# Side-chain swaps in a minibinder against 6-carboxy-5,6,7,8-tetrahydropterin synthase

How can a binder cover a surface where aromatic rings lie among acids, serines and exposed backbone? It has to shield the greasy groups from water without leaving the polar ones short of partners. A 90-residue helical minibinder faces this problem on 6-carboxy-5,6,7,8-tetrahydropterin synthase from Alphaproteobacteria.

Target sequence: MSTFEVFREFYFEAAHALYDPEAPEGGKYRNLHGHSFRVRVTLRGEPTLEEQWVMDLGKLGRRLAELRERLDHSFLNDLEGLGKPTLENLCAYVWRDLAPDLPGLAEVGIFRDSCFEGCVYRGD

Starting binder: HEEEKRIARRLIEILSSPNAKEKKDELRDLAYRLRRLGREHKLFDKQNGKSLSEHAEDIIGFIIVLFLKNDDEDIEFAREEAELALEYLN

Here is the predicted structure of the unmutated complex.
């Protein structure tokens, strides 16, 4: 009756801009920032009797590669459904994308290692 | 800082050339390597209030938007950011 958390991580790079209508100098792109994000996706459960794992981490990795393909090298301001590109909104966005396909989804963490920031979301 | 300087100089060289847009993969690889080294060596630019990794991330951001929006001003911004990084490294 042991439960475990298992996880995979991936990185993606994205850009976002803050548009300030009061700053009309060519600063539209001076307010542009790039971020490297580390995403950790955690599942929780009991290992199955047959496989002795909570989840096939290779299968999880392939599913995460599909998500990464959509996020990597994107302009976050253009992502439909994201809203303001905060860590919290990114966590919720990733959760909503994965939850239908990943029973046992327990946590989405998104971290910016360059400045030691992060957000962890465990669902509603 | 010798490897970081080489990377920053190569970024500036490519971004100063007329064929910068043809070298998207090299630009991306160089900026990823600069970000990694900035983190591993904990390099922080006090003058600009940002880490070398953050300089590299901003370079990546300008490159992303350059190839999504095809606005050549992003080449100049990426080059300027690489120049700030090199100035710090020197």
């Amino acid at each position: 009756m042991s439960t475990f958390e298992v996880f995979r991580e991936f990185y993606f790079e994205a850009a976002h801009a803050l548009y300030d209508p009061e700053a009309p100098e060519g600063g539209k792109y001076r307010n542009l920032h790039g971020h490297s994000f580390r995403v950790r996706v955690t599942l929780r459960g009991e290992p199955t009797l047959e496989e002795q794992w909570v989840m096939d981490l290779g299968k999880l990795g392939r599913r995460l590669a599909e998500l990464r393909e959509r996020l990597d090298h994107s302009f976050l301001n253009d992502l439909e459904g994201l809203g303001k590109p905060t860590l919290e909104n990114l966590c919720a966005y990733v959760w909503r994308d994965l939850a239908p396909d990943l029973p046992g989804l327990a946590e989405v963490g998104i971290f910016r290692d360059s400045c030691f920031e992060g957000c962890v979301y465990r669902g509603d | 800082h010798e490897e970081e300087k080489r990377i920053a100089r190569r970024l500036i060289e490519i971004l100063s050339s007329p064929n910068a847009k043809e070298k998207k993969d090299e630009l991306r690889d160089l900026a990823y390597r600069l970000r990694r080294l900035g983190r591993e060596h904990k390099l922080f630019d006090k003058q600009n209030g940002k880490s070398l990794s953050e300089h590299a991330e901003d370079i990546i951001g300008f490159i992303i938007v350059l190839f999504l929006k095809n606005d050549d001003e992003d080449i100049e911004f990426a080059r300027e950011e690489a120049e700030l990084a090199l100035e710090y490294l020197n």

All structures and changes in binding here come from computation, not experiment. Each step makes one swap in the template, the best binder so far, and a swap is carried forward only where stated.

## Step 1: F77Y

Problem: What does adding a hydroxyl to this helix 4 ring do?

Solution: F77Y leaves predicted affinity about the same. Phenylalanine only grazes target Y29, and tyrosine finds no lasting contact, so little seems to be at stake.

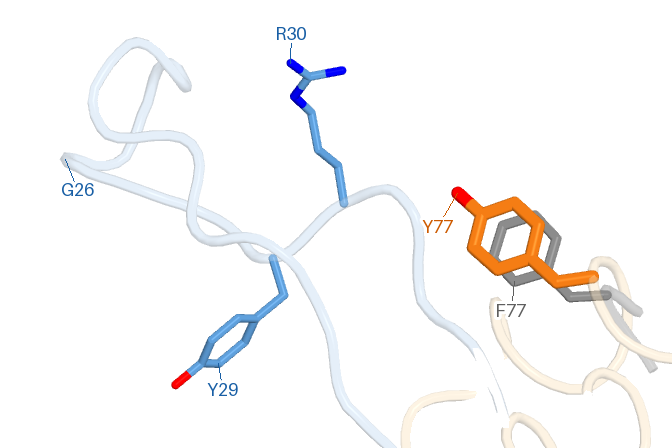
F77Y near target G26, Y29 and R30, with the old side chain gray, the new one orange and target residues blue. The close-ups each come from a single predicted structure, whose polar contacts are dashed; the discussion ignores those that don't recur across predictions.

## Step 2: E57H

Problem: How does histidine compare with glutamate on helix 3?

Solution: E57H ranks far lower. Glutamate lies against target H35 and S36, hydrogen-bonds to S114 and the S36 backbone, and forms a salt bridge with R112. The variant cannot be placed reliably, but a mostly neutral ring probably cannot sustain this carboxylate's network.

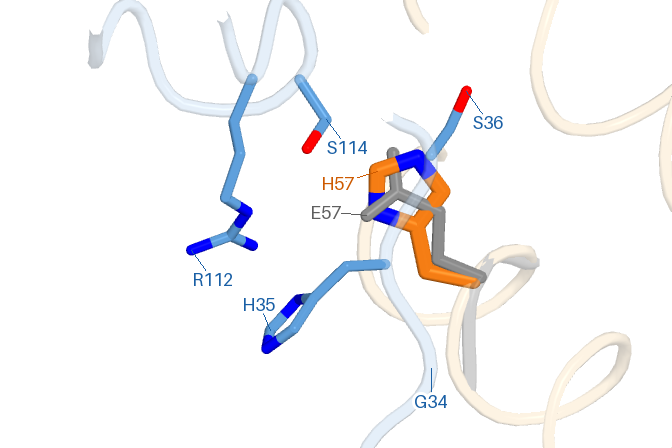
E57H laid onto the template's pose, near target H35, S36, R112 and S114.

## Step 3: R28K

Problem: What follows from exchanging one positive residue for another on helix 2?

Solution: R28K comes out about level in the prediction. Both side chains rest against target H73, suggesting that arginine's guanidinium adds nothing special.

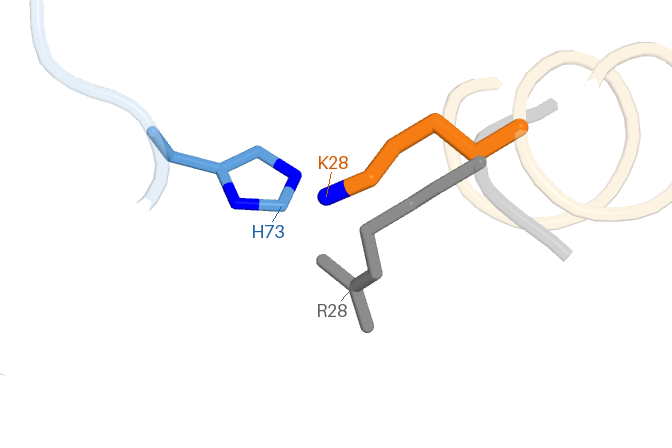
R28K beside target H73.

## Step 4: L68F

Problem: How does a larger hydrophobic residue fare on helix 3?

Solution: With L68F, the modelled interaction gets much weaker. Leucine fits against target S74 and F75. A rigid ring may crowd that spot, though there is no dependable model of the variant complex to show it.

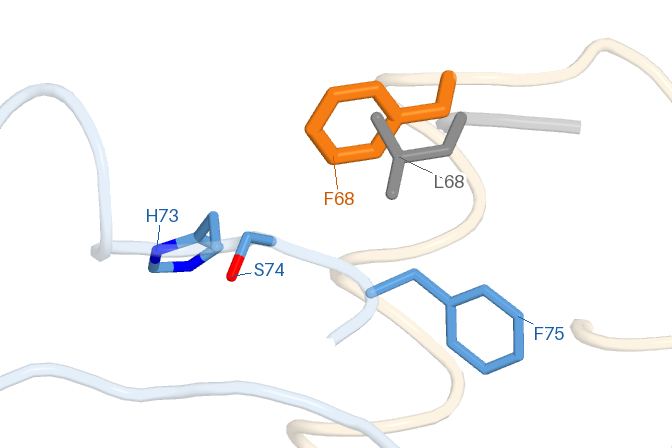
L68F laid onto the template's pose, near target H73, S74 and F75.

## Step 5: R28F

Problem: What if position 28 trades its charge for a ring?

Solution: R28F ranks higher and joins the template. The partner is still target H73, so the gain plausibly reflects how well a flat aromatic face meets histidine.

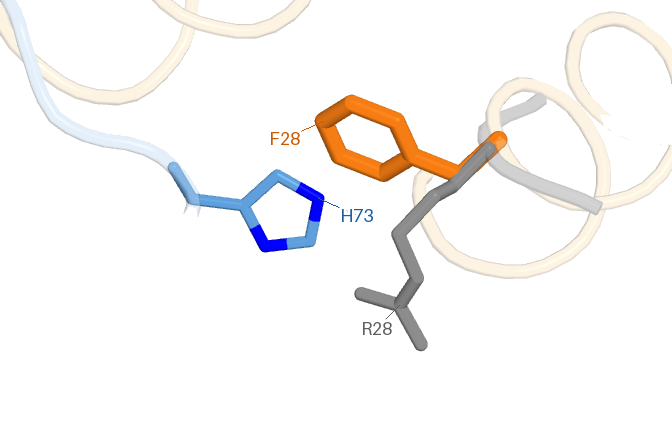
R28F beside target H73.

## Step 6: L68K

Problem: How does a flexible, charged chain do at position 68?

Solution: Predicted affinity decreases with L68K. Lysine keeps contact with target S74 and adds a hydrogen bond to the H73 backbone, but loses F75. That bond probably cannot repay the lost packing and the cost of partly burying a charge.

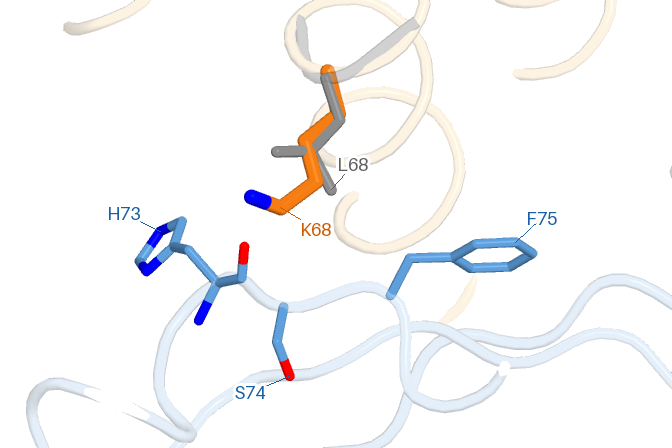
L68K with target H73, S74 and F75.

## Step 7: R39M

Problem: What happens when methionine replaces this helix 2 arginine?

Solution: R39M comes out far ahead in the prediction and is kept. Arginine only brushes target D113, whereas methionine settles against both D113 and S114. An uncharged, pliable chain is easier to bury, which may outweigh the accompanying loss of binder R35's salt bridge to target E13.

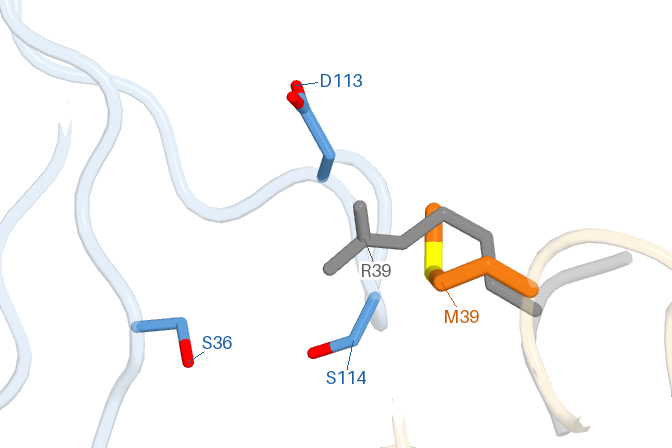
R39M with target S36, D113 and S114.

## Step 8: F28I

Problem: How does a branched hydrocarbon compare with the ring at position 28?

Solution: The predicted effect of F28I is negative. Isoleucine still touches target H73, as do arginine, lysine and phenylalanine. Phenylalanine's advantage therefore seems to come from its ring rather than from greasiness alone.

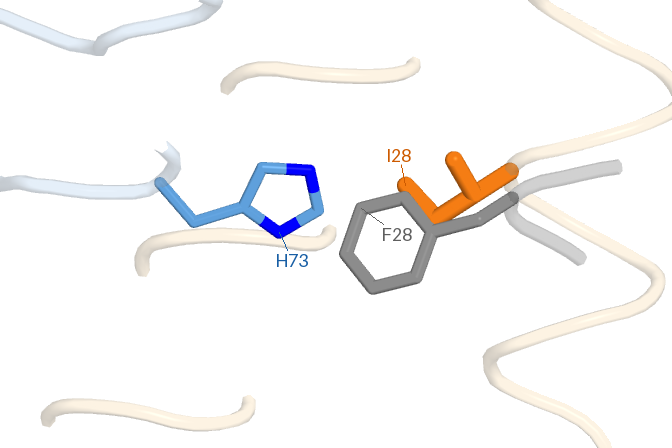
F28I beside target H73.

## Step 9: L68A

Problem: What does trimming position 68 to a methyl group do?

Solution: L68A ranks much lower. Alanine no longer holds contact with target S74 or F75, probably leaving a gap. Binder I64 gains contact with target A15, apparently too little to compensate.

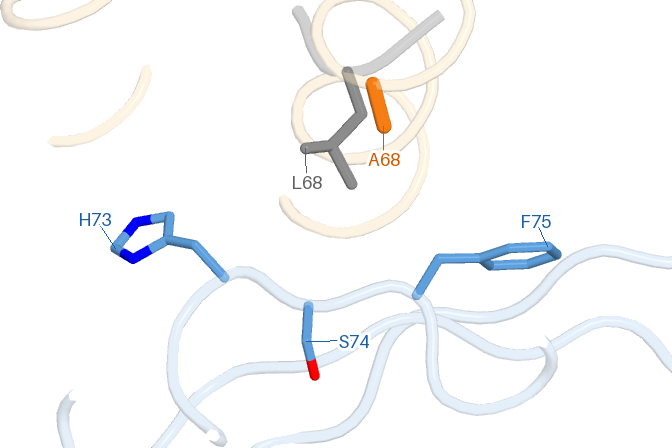
L68A with target H73, S74 and F75.

## Step 10: M39T

Problem: How does a short, polar residue fare at position 39?

Solution: M39T weakens the modelled interaction. The packing against target D113 and S114 disappears. Taken with arginine's result, this suggests that the position needs both reach and a nonpolar character.

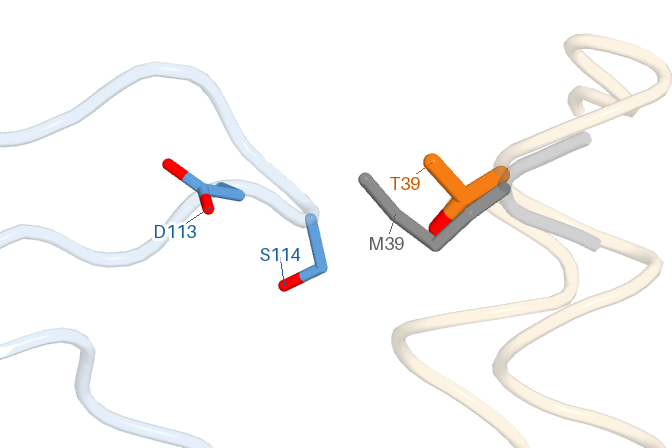
M39T near target D113 and S114.

## Step 11: L68Q

Problem: What does a neutral amide do at position 68?

Solution: L68Q ranks about level with the template. Glutamine trades packing against target S74 and F75 for a hydrogen bond to the H73 backbone, while binder F44 gains contact with target F116. Lysine makes that backbone bond too, so moderate size and lack of charge may be what matter.

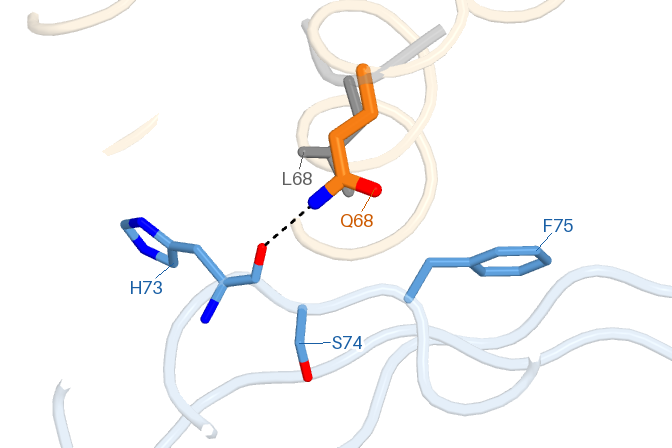
L68Q with target H73, S74 and F75.

## Step 12: S53P

Problem: What is the effect of a proline early in helix 3?

Solution: Predicted affinity increases with S53P, which enters the template. Proline, like serine, only skims target S114, but binder F44 now meets target F116 and binder E54 meets target C115. Proline is often tolerated near a helix's start, and its rigidity may help position these residues.

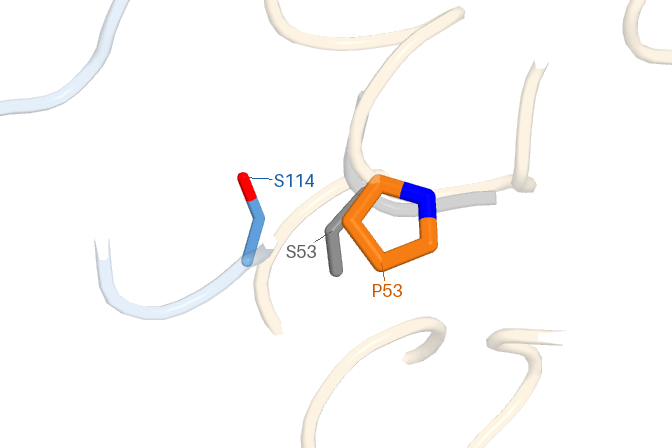
S53P near target S114.

## Step 13: K69Y

Problem: How does tyrosine compare with this helix 3 lysine?

Solution: The predicted effect of K69Y is roughly neutral. Both residues lie against target F75, and a hydrogen bond to target D78 replaces the salt bridge, apparently an even trade.

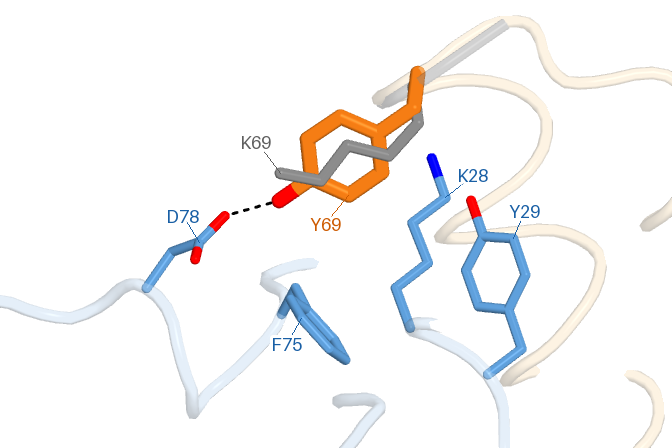
K69Y with target K28, Y29, F75 and D78.

## Step 14: I60S

Problem: What if this helix 3 residue becomes small and polar?

Solution: I60S hardly moves the ranking. Packing against target E13 gives way to a hydrogen bond with it, and binder I64 gains contact with target A15. These gains may offset losses elsewhere: binder Y32 lets go of target E13 and H73, and binder R35 loses its hydrogen bond to target S36.

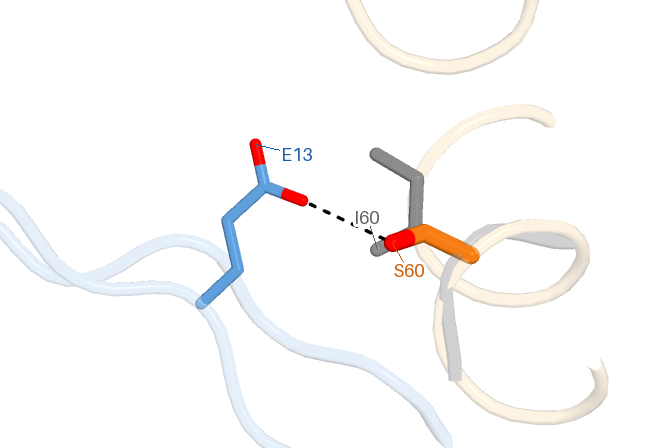
I60S beside target E13.

## Step 15: D74F

Problem: What comes of replacing a helix 4 acid with a ring?

Solution: D74F leaves the modelled interaction about as strong. Aspartate scarcely reaches target Y29, while phenylalanine lies against Y29 and L32. However, binder V65 loses contact with target F75, which may cancel the benefit.

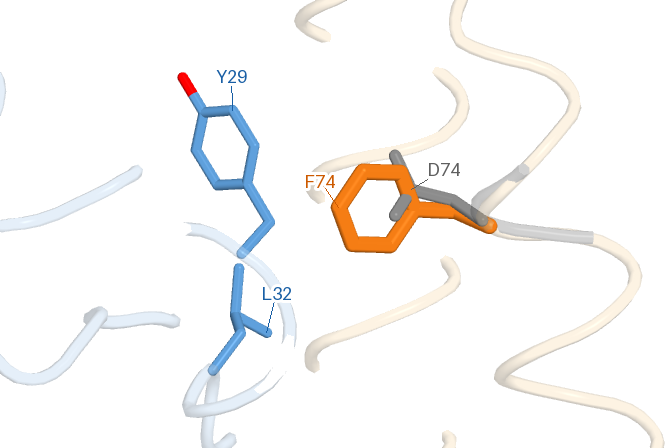
D74F with target Y29 and L32.

## Step 16: K69R

Problem: How does arginine behave at position 69?

Solution: K69R comes out about even in the prediction. Arginine leaves target F75 and D78 to lean on target Y29 and hydrogen-bond with it. The two sets of contacts seem to be of similar worth.

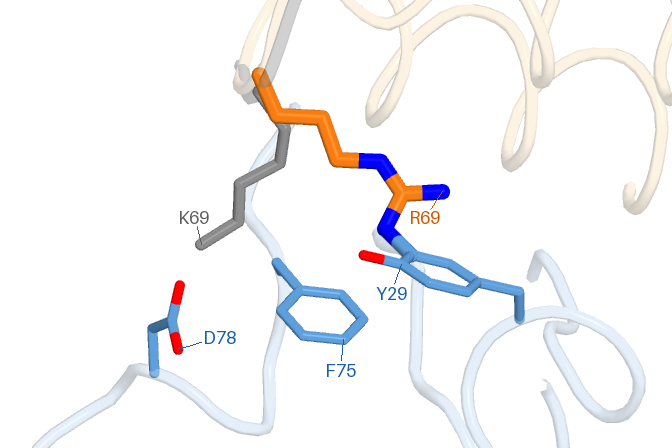
K69R with target Y29, F75 and D78.

## Step 17: D71S

Problem: What does removing this loop residue's charge do?

Solution: Predicted affinity holds roughly steady with D71S. Faint contacts with target K28 and Y29 vanish, suggesting that they contribute little. Binder Y32 gains a hydrogen bond to target E13, with no evident net benefit.

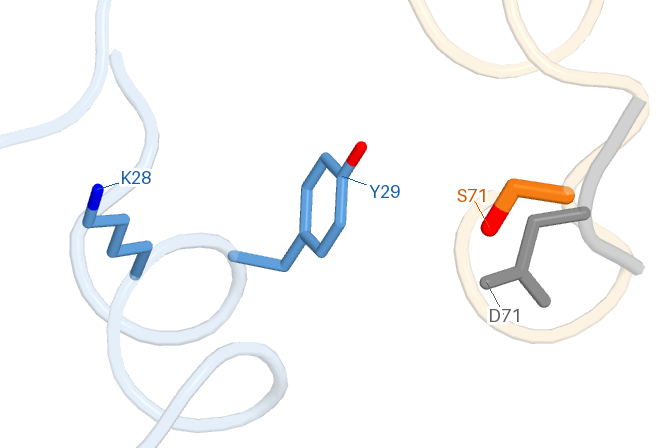
D71S near target K28 and Y29.

## Step 18: F44E

Problem: What happens when an acid replaces this loop's aromatic ring?

Solution: F44E ranks about the same. Glutamate touches target F116 as phenylalanine does, so this contact appears not to need a ring.

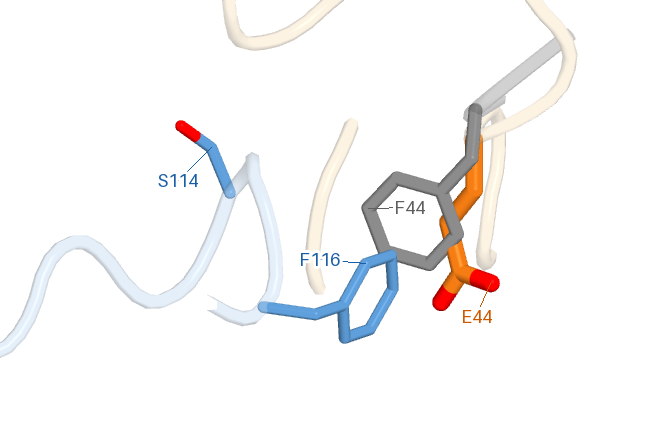
F44E with target S114 and F116.

## What this target wants from a binder

The best design is R28F/R39M/S53P. It ranks far higher than the start, and its interface is predicted with confidence.

Final binder: HEEEKRIARRLIEILSSPNAKEKKDELFDLAYRLRRLGMEHKLFDKQNGKSLPEHAEDIIGFIIVLFLKNDDEDIEFAREEAELALEYLN

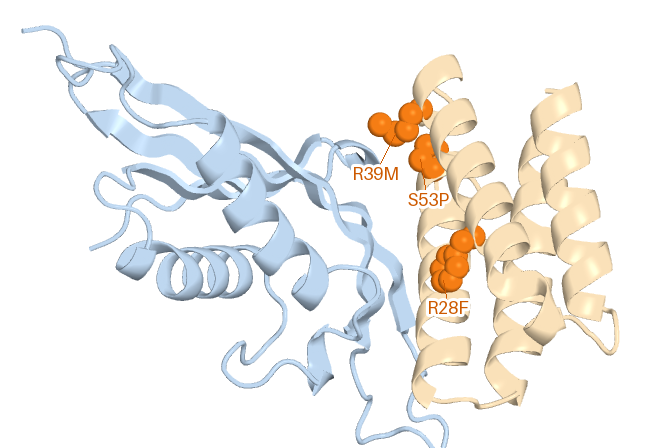
The final complex, with the target pale blue, the binder pale orange and the R28F/R39M/S53P side chains as orange spheres.

On binder helix 2, the predictions favor an aromatic ring at 28 against target H73 and a long, nonpolar chain at 39 across target D113 and S114. Methionine at 39 brings the largest predicted gain.

On helix 3, they favor proline at 53, glutamate at 57 for the polar patch around target S36, and a medium-sized, uncharged residue at 68, either leucine or glutamine. Binder Y32, R35, D58, F62, I64 and V65 also line the modelled interface, but no swap tests them. Positions 44, 60, 69, 71, 74 and 77 accept the swaps tried with little predicted change.

The predictions disfavor histidine at 57, phenylalanine, alanine or lysine at 68, arginine or threonine at 39, and giving up the ring at 28.